Target, a cystatin domain-containing protein from spider mites (Tetranychidae): MPMLCGGWGQTKDADDLTHRIVAQVKPELERKLNREFEQLSAVSYKSQIVNGTNYLIKAKASDDEHVHIRVHLPIRSEEASLVNHKDKVPPSDELEVF

Starting antibody Fv: VH: EVKLLESGGGLVKPGGSLKLSCTASGITFPDLSMSWVRQIPEKRLEWVASISKDGKTNYPDSVAGRFTISRDNVRNILYLQMSSLRSEDTALYYCARNYSLSYWGQGTLVTVSS VL: DIVMTQAAFSNPVTLGTSASISCRSTKSLRSSDGTNSLYWYLQKPGQSPQLLIYQLYGRGSGVPNRFSSSGSGTDFTLRISRVEAEDVGVYYCAQGLNGRVTFGGGTKLEIK

Modelled complex:
Amino acid sequence: MPMLCGGWGQTKDADDLTHRIVAQVKPELERKLNREFEQLSAVSYKSQIVNGTNYLIKAKASDDEHVHIRVHLPIRSEEASLVNHKDKVPPSDELEVF
Amino acid sequence: EVKLLESGGGLVKPGGSLKLSCTASGITFPDLSMSWVRQIPEKRLEWVASISKDGKTNYPDSVAGRFTISRDNVRNILYLQMSSLRSEDTALYYCARNYSLSYWGQGTLVTVSS
Amino acid sequence: DIVMTQAAFSNPVTLGTSASISCRSTKSLRSSDGTNSLYWYLQKPGQSPQLLIYQLYGRGSGVPNRFSSSGSGTDFTLRISRVEAEDVGVYYCAQGLNGRVTFGGGTKLEIK
């Protein structure tokens, strides 16, 4: 049976798992952006069931900046990987799939 | 490559004063908080000061009123002004990048002794 | 301030096996934003401390994934899988709630 991809769920408040995911992918995000975040904490997320789970996470970097982070968490893994990102997002922007 | 280099340590008598410096390169210094942490020889680590990018400071009670952290964002230099020094201030003093202490210098030794 | 407590020595380990180092805090380290303000540092002999773990789960730059951290409110564990000779040193936990930092007394990792 081919892998079934579900739709993206509703936006939820950050939880322990998304805090962990943001912390795990932060070093790769910093390398890709060539910058260092003193603060990067999950605010909210959407998830999608695939072979594992995709997450789209809104993370706070400062009072004036959020970062939207696309990650994949494979089945049987506790290690998420960074798939895509948008930096310098205004805090008021809604979390949209990308 | 990140480089943090402390200087200004030395021998000073109790009640004396000393000013430590830390030169920073390889980082966007004005955008980052900075901290001082000390290590008593062969013993514990103790945080002694932090300063935000905007100049807001924080200290533990053990040094509050005696130590002053400051920064020069033009020259990328972090300072620690220490006064009313006591023998228990004897330690290796590290400069560290940001509140998470993500990178540490090599330290400068301060000895407070009669 | 929040007191962080560690044993001074780990149980000795054989190279290539796993080690665990425990840390306890007198208060919960969960911040108002939901993150956990727990940090781990390694000080190798003759060197400055280096960041291993930030906010309970994150690995510092260049830190291999054989280092991991777990825990809840006041009880925390650093796990090191496949211990290597270069892992010898003193491991410190620390908390950073409300802009104030306190360190544990350090745990020395011993190799058999």
């Amino acid at each position: 049976m081919p892998m079934l991809c579900g739709g993206w769920g509703q936006t939820k408040d950050a939880d322990d798992l998304t805090h962990r995911i943001v912390a795990q992918v932060k070093p790769e995000l910093e390398r890709k952006l060539n910058r260092e975040f003193e603060q990067l904490s999950a605010v909210s997320y959407k998830s999608q069931i695939v072979n594992g789970t995709n997450y789209l996470i809104k993370a706070k970097a400062s009072d004036d900046e959020h970062v939207h982070i696309r990650v994949h968490l494979p089945i049987r893994s506790e290690e998420a990987s960074l798939v895509n990102h948008k930096d310098k997002v205004p805090p008021s922007d809604e979390l949209e799939v990308f | 490559e990140v480089k943090l280099l402390e200087s200004g340590g030395g021998l000073v008598k109790p009640g004396g004063s000393l000013k430590l410096s830390c030169t920073a390169s390889g980082i966007t210094f004005p955008d980052l908080s900075m901290s001082w942490v000390r290590q008593i020889p062969e013993k514990r680590l103790e945080w002694v000061a932090s300063i935000s990018k905007d100049g807001k400071t924080n200290y533990p009670d053990s040094v509050a009123g005696r130590f002053t952290i400051s920064r020069d964002n033009v020259r990328n230099i972090l300072y620690l002004q220490m006064s009313s020094l006591r023998s228990e201030d004897t330690a290796l003093y590290y400069c560290a990048r940001n509140y998470s202490l993500s990178y540490w210098g090599q330290g400068t030794l301060v000895t407070v002794s009669s | 301030d929040i007191v962080m407590t560690q044993a001074a020595f780990s149980n000795p380990v054989t190279l290539g096996t796993s080690a665990s180092i425990s840390c306890r805090s007198t208060k919960s380290l969960r911040s108002s934003d939901g993150t956990n303000s727990l940090y781990w540092y390694l000080q190798k002999p003759g060197q400055s401390p280096q960041l291993l773990i930030y906010q309970l789960y994150g690995r510092g730059s260049g830190v291999p994934n054989r280092f991991s951290s777990s825990g809840s409110g006041t009880d925390f564990t650093l796990r090191i899988s496949r211990v290597e000779a270069e892992d010898v040193g003193v491991y410190y936990c620390a908390q950073g709630l409300n802009g104030r930092v306190t360190f544990g007394g350090g745990t020395k990792l011993e190799i058999k």

The site combined a helical face, running from D16 to R31, with the acidic loop that followed it (E36, E38) and nearby S41 and E79. The light chain began against the helix and the heavy chain against the loop. Antibody residues carry the prefix H: or L:, and unprefixed residues belong to the target. Numbering is sequential along each chain.

All structures and binding effects here were computed predictions, not measurements. Each candidate was made from, and compared with, the parent sequence, meaning the best design up to that point.

The first candidate carried L:G34D, at a CDR-L1 glycine that grazed H19. Under this mutation, interaction with the target was predicted to be strongly disfavoured. No reliable pose emerged. Aspartate may have crowded the helix, or the loop may have needed glycine's backbone freedom.

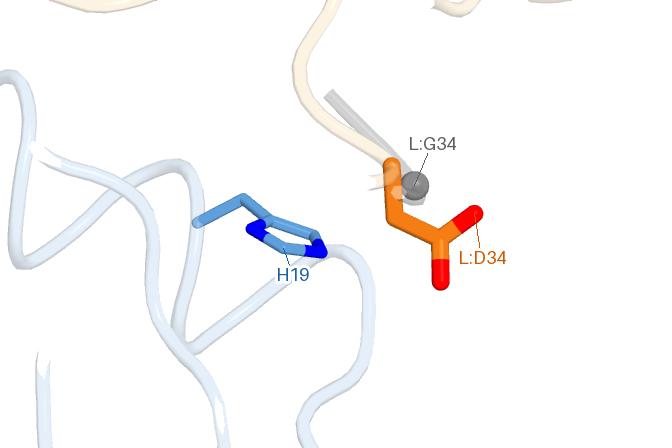
L:G34D beside H19, with the old residue in gray, the new side chain in orange and target residues in blue. The close-ups each come from a single predicted structure, whose polar contacts are dashed; a bond that most other predictions lack is treated as absent in the text.

H:S33T changed a CDR-H1 serine that hydrogen-bonded to E38, partly through backbone. Predicted binding remained comparable. Threonine preserved that bonding, presumably because it kept the hydroxyl, although L:Y54 lost its packing against A23.

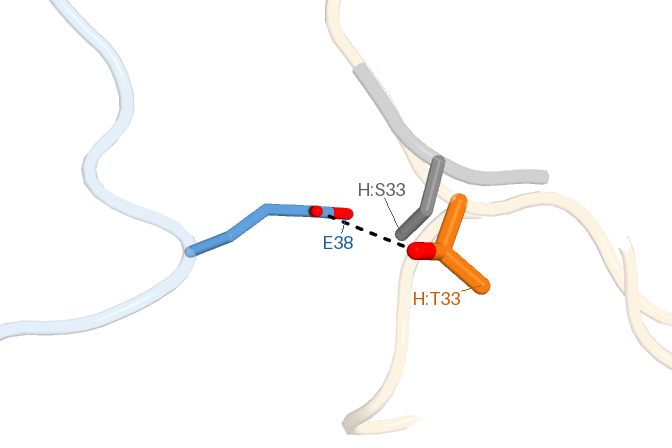
H:S33T next to E38.

L:R59N replaced the CDR-L2 arginine that formed a salt bridge with E79. The binder bearing it was expected to stick less well than the parent sequence. Asparagine only brushed P27, and probably lacked both the reach and the charge to engage E79.

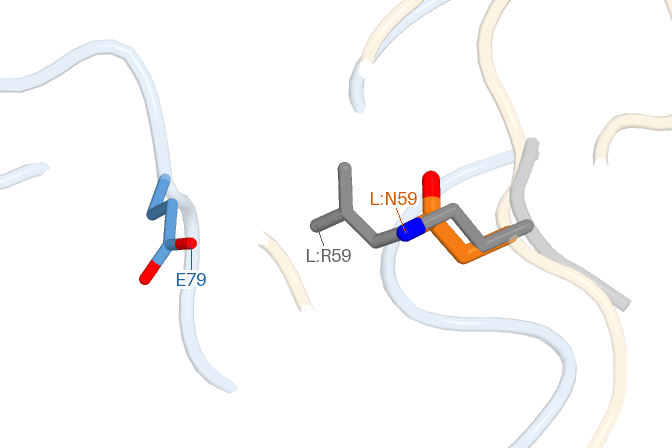
L:R59N and the target's E79.

H:N98Q lengthened a CDR-H3 side chain that hydrogen-bonded to E36. The variant was expected to roughly equal the parent sequence. Glutamine made no lasting contact, but H:Y103 now packed against and hydrogen-bonded to E36, while H:R97 bonded to the F37 backbone. These gains may have offset the loss.

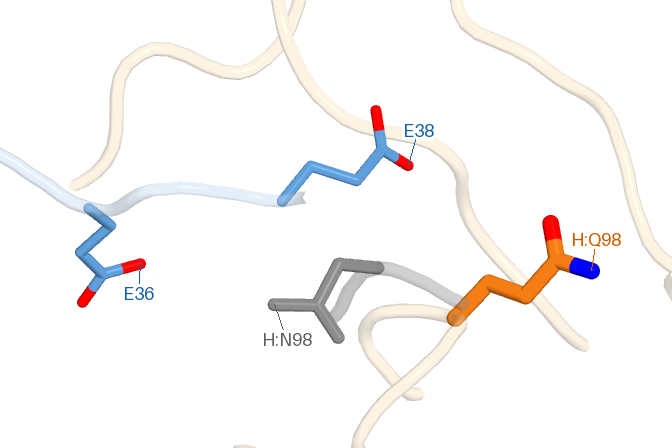
H:N98Q with E36 and E38.

H:D31Q and H:S102G came together; the aspartate had skimmed E38, and the serine had hydrogen-bonded to E36. By the model's reckoning, this candidate was about as good a binder as the parent sequence. Glutamine stayed marginal and glycine made no stable contact. Either the serine's bond mattered little, or removing an acid near E38 compensated.

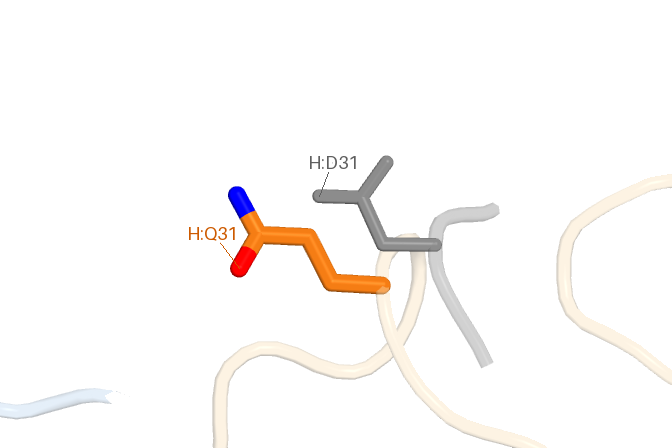
H:D31Q, with no target residue close enough to draw.

L:Y54D and L:Y57G removed two tyrosines facing the helix. Framework L:Y54 had rested on A23 and K26 and hydrogen-bonded to the A23 backbone, while L:Y57 of CDR-L2 had lain against R20. Interaction was predicted to be heavily disfavoured, and the complex could not be placed with confidence. Losing both rings likely stripped away much of the packing on the helix, though neither mutation was isolated.

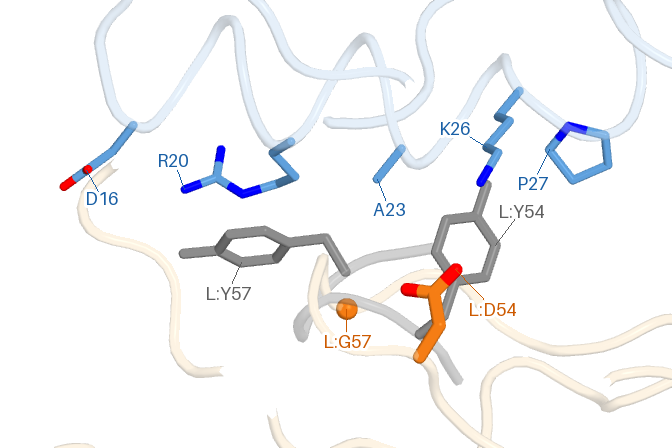
L:Y54D and L:Y57G with D16, R20, A23, K26 and P27.

The next candidate paired H:D31Y, at the fringe of E38, with L:Y57F, at the ring resting on R20. Modelled binding deteriorated. Phenylalanine still packed on R20, the new tyrosine hardly reached E38, and H:L32 gained packing on E36. These contacts did not explain the decline, which could have come from the missing hydroxyl or the added heavy-chain bulk.

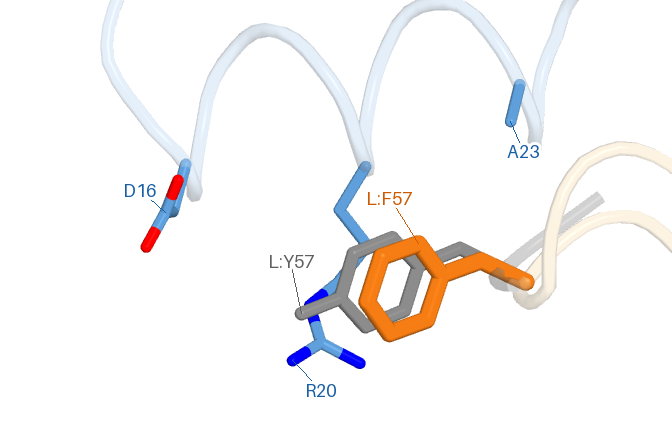
L:Y57F with D16, R20 and A23.

H:R97K altered a CDR-H3 arginine that packed on E36 and formed a salt bridge with it, and L:Y57I altered the tyrosine on R20. This binder was predicted to stick far worse than the parent sequence. It gave no dependable pose. Branched isoleucine may have been a poor substitute for a flat ring, and lysine may not have reproduced arginine's hold on E36.

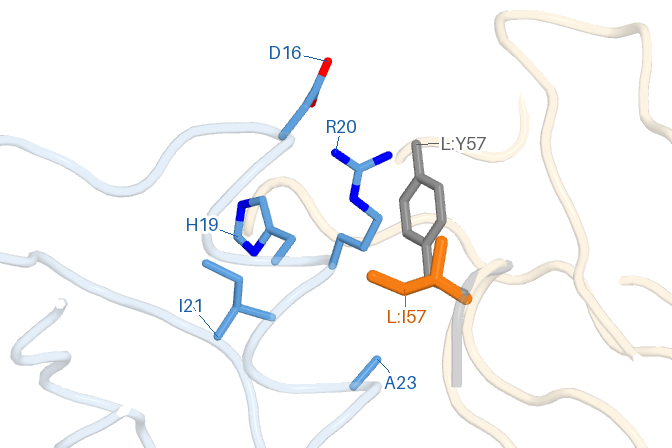
L:Y57I laid onto the parent's pose, with D16, H19, R20, I21 and A23.

H:L32F enlarged a CDR-H1 leucine that packed on E38, and L:S61R changed a CDR-L2 serine with no regular target contact. Given both, the variant was expected to surpass the parent sequence. Phenylalanine spanned E36 and E38, arginine just reached E36, and H:R97 stopped packing on E36. A broader side chain and extra positive charge plausibly suited the acidic loop, but their shares could not be separated. Both mutations were carried forward.

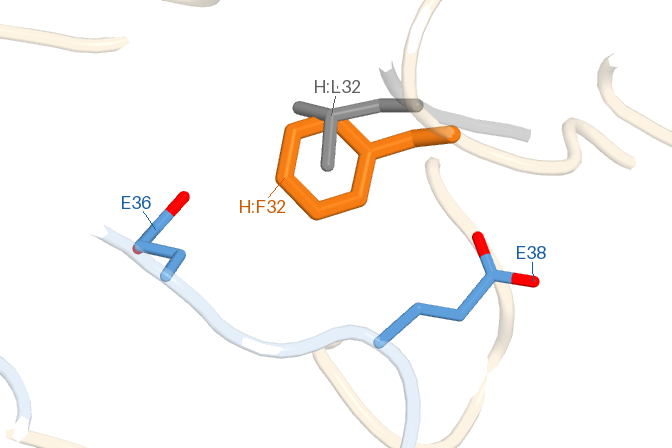
H:L32F against E36 and E38.

H:S100K and L:G58R put long, basic side chains at a CDR-H3 serine that grazed E38 and a CDR-L2 glycine that grazed A23 and Q24. By the model's reckoning, the result was a much weaker binder than the parent sequence. Its pose was unresolved. Arginine may have found no room so close to the helix, although the lysine could also have contributed.

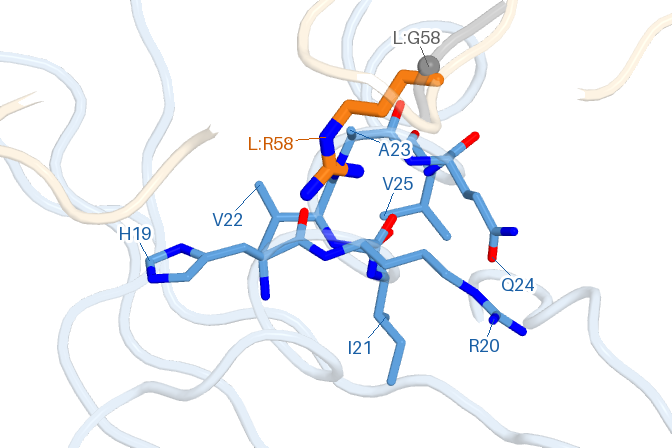
L:G58R laid onto the parent's pose, with the target stretch from H19 to V25.

H:S33T returned, at the serine bonded to E38, alongside L:Y57K, at the tyrosine covering R20. Interaction was predicted to be sharply disfavoured, and no trustworthy pose was found. Since H:S33T alone had been neutral in the earlier parent sequence, the lysine was the likelier cause. It removed the ring and would have brought a positive charge up to R20.

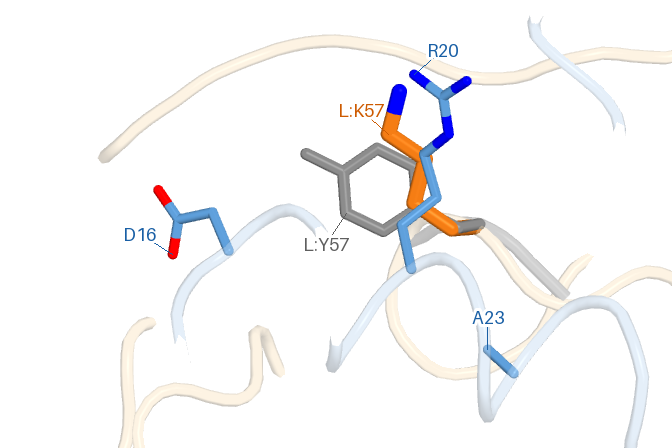
L:Y57K laid onto the parent's pose, with D16, R20 and A23.

H:F32R and H:S33H changed the phenylalanine spanning E36 and E38 and the serine hydrogen-bonded to E38. Computed binding stayed about level, and the parent sequence was retained. Arginine packed on E36 and formed a salt bridge with it, histidine scarcely met E38, and H:Y99 gained a backbone hydrogen bond to E38. The new interactions apparently balanced those given up.

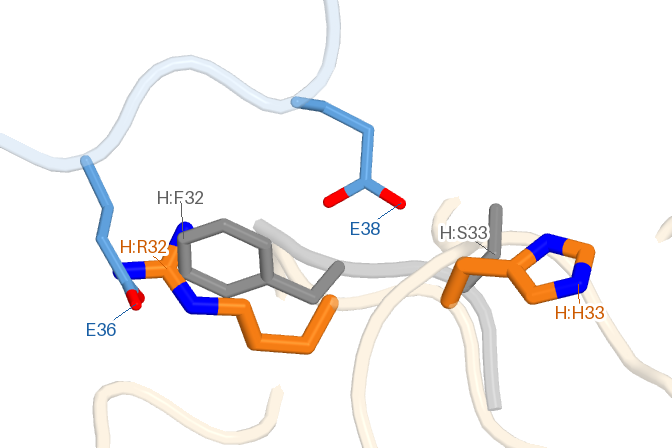
H:F32R and H:S33H with E36 and E38.

H:Y99Q replaced a CDR-H3 tyrosine that had no consistent contact, and L:Y54E replaced the tyrosine on A23 and K26. The binder bearing them was predicted to stick better than the parent sequence. Glutamine packed on E38 and made a backbone hydrogen bond to it, while glutamate formed a salt bridge with K26. Either could have supplied the gain, and a ring was evidently not essential at L:54. Both mutations entered the parent sequence.

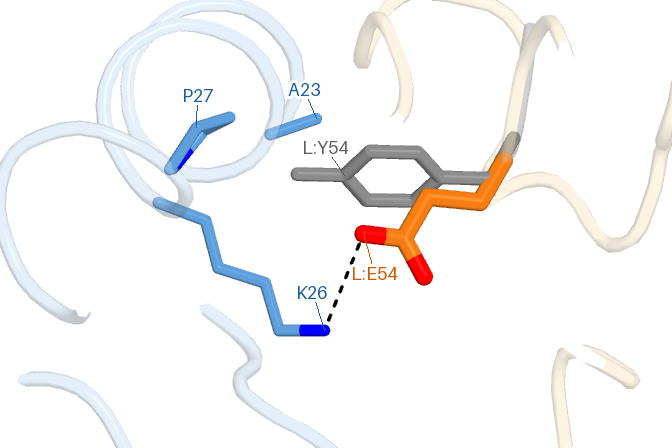
L:Y54E with A23, K26 and P27.

L:D33T changed a CDR-L1 aspartate in light contact with H19, S41 and A42, while L:R59G removed the arginine paired with E79. The variant was expected to fall far short of the parent sequence. Threonine gained a backbone hydrogen bond to H19, but glycine merely brushed P27. The lost salt bridge probably contributed, as with L:R59N; the steeper drop might have reflected a looser loop or the threonine.

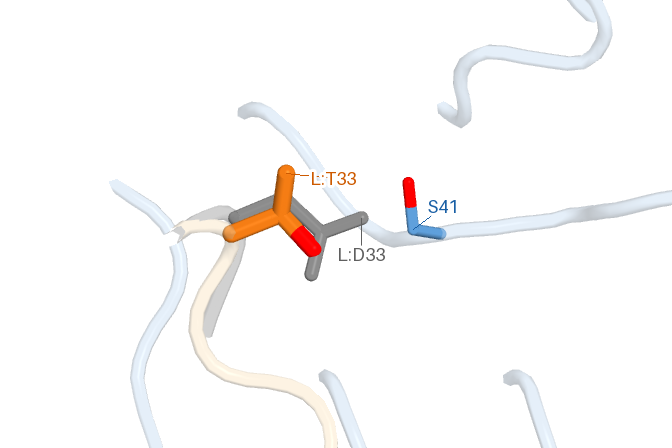
L:D33T near S41.

L:R30K exchanged the CDR-L1 arginine that formed a salt bridge with D16. By the model's reckoning, this was about as good a binder as the parent sequence. Lysine kept the bridge, suggesting that either long, basic side chain could serve here.

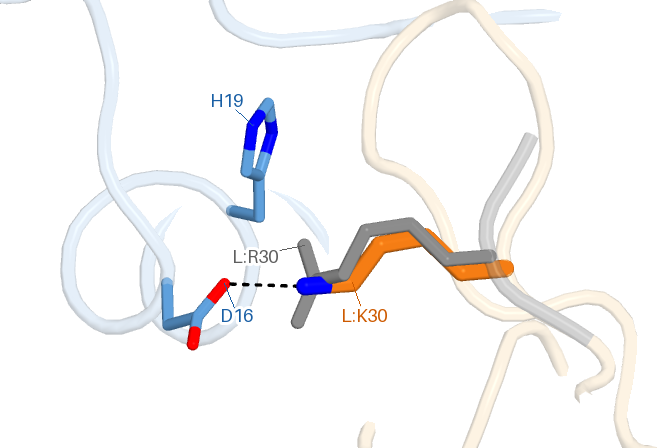
L:R30K with D16 and H19.

H:N98R, at an asparagine that by now only skimmed E38, was combined with L:R59N, at the partner of E79. Interaction was predicted to be disfavoured. The new arginine remained peripheral to E38, and L:N59 again only grazed P27. The result resembled that of L:R59N alone, so the broken salt bridge was a likely explanation.

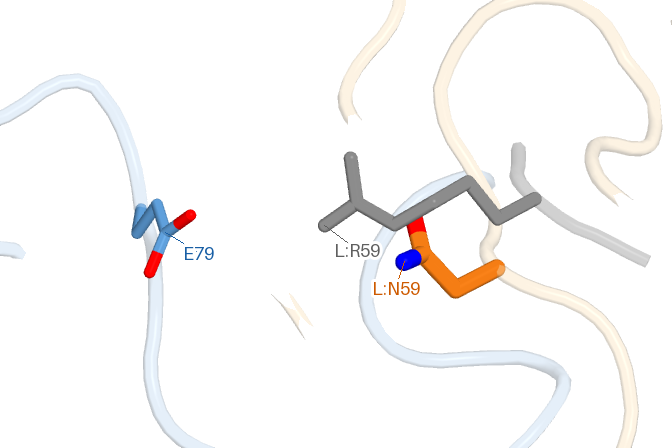
L:R59N shown with E79.

H:S33D changed the serine hydrogen-bonded to E38, and L:R61K changed an arginine that in this parent sequence formed a salt bridge with E36. Predicted binding deteriorated greatly. The pose shifted, aspartate sat close to the like-charged E38, and lysine held no persistent contact. Repulsion and the lost bridge were both plausible causes; the neutral candidates with threonine or histidine at H:33 had added no acid there.

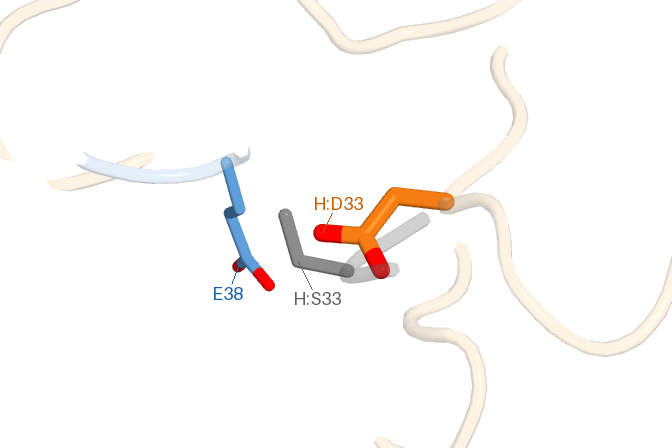
H:S33D beside E38.

L:E54Q neutralised the glutamate that formed a salt bridge with K26. This binder was expected to stick better than the parent sequence. Glutamine packed on P27, and neighbouring L:Q55 gained a hydrogen bond to K26. An amide may have fitted better than an acid because the helix also presented E30 nearby, and K26 still had a polar partner. The mutation was kept.

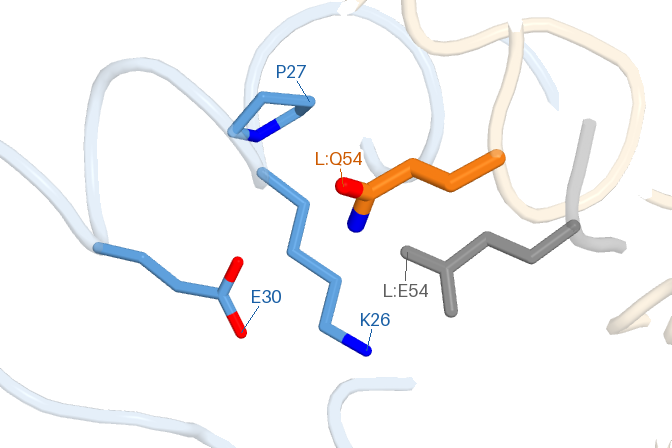
L:E54Q with K26, P27 and E30.

That candidate was the best overall and was predicted to bind far better than the start. It differed by H:L32F, H:Y99Q, L:Y54Q and L:S61R.

Final antibody Fv: VH: EVKLLESGGGLVKPGGSLKLSCTASGITFPDFSMSWVRQIPEKRLEWVASISKDGKTNYPDSVAGRFTISRDNVRNILYLQMSSLRSEDTALYYCARNQSLSYWGQGTLVTVSS VL: DIVMTQAAFSNPVTLGTSASISCRSTKSLRSSDGTNSLYWYLQKPGQSPQLLIQQLYGRGRGVPNRFSSSGSGTDFTLRISRVEAEDVGVYYCAQGLNGRVTFGGGTKLEIK

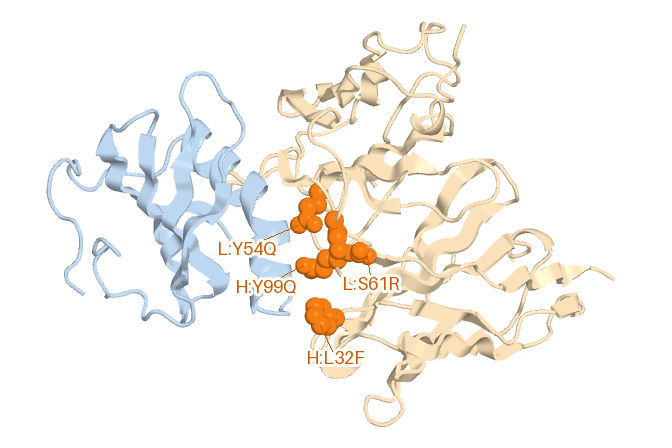
The whole final complex, with the target in pale blue, the binder in pale orange and side chains that differ from the start as orange spheres.

The final interface was modelled with confidence, and its heavy-chain contacts had moved toward E36. H:F32 lay across N34, R35 and E36, H:S33 hydrogen-bonded to E36, and H:N98 packed against it. H:Q99 made a backbone hydrogen bond to E36 and packed on E38. In the light chain, L:R61 now rested on R31, and L:D33 and L:T35 on S41.

Along the helix, the predictions favoured tyrosine at L:57, covering R20, A23 and Q24. Every candidate that replaced it fared worse, although each also carried another mutation. They favoured glutamine at L:54 against P27, with L:Q55 serving K26. On the flanks, they favoured arginine at L:59 for E79 and either arginine or lysine at L:30 for D16. At the acidic loop, they favoured a large side chain at H:32 and a small hydroxyl-bearing one at H:33, together with glutamine at H:99 and arginine at L:61, though the gains there came only from paired mutations.

The clearest things to avoid were aspartate in place of L:G34 and loss of the E79 salt bridge. Paired mutations also argued against bulk at L:G58, a positive charge facing R20 and an acid at H:33 facing the loop's glutamates.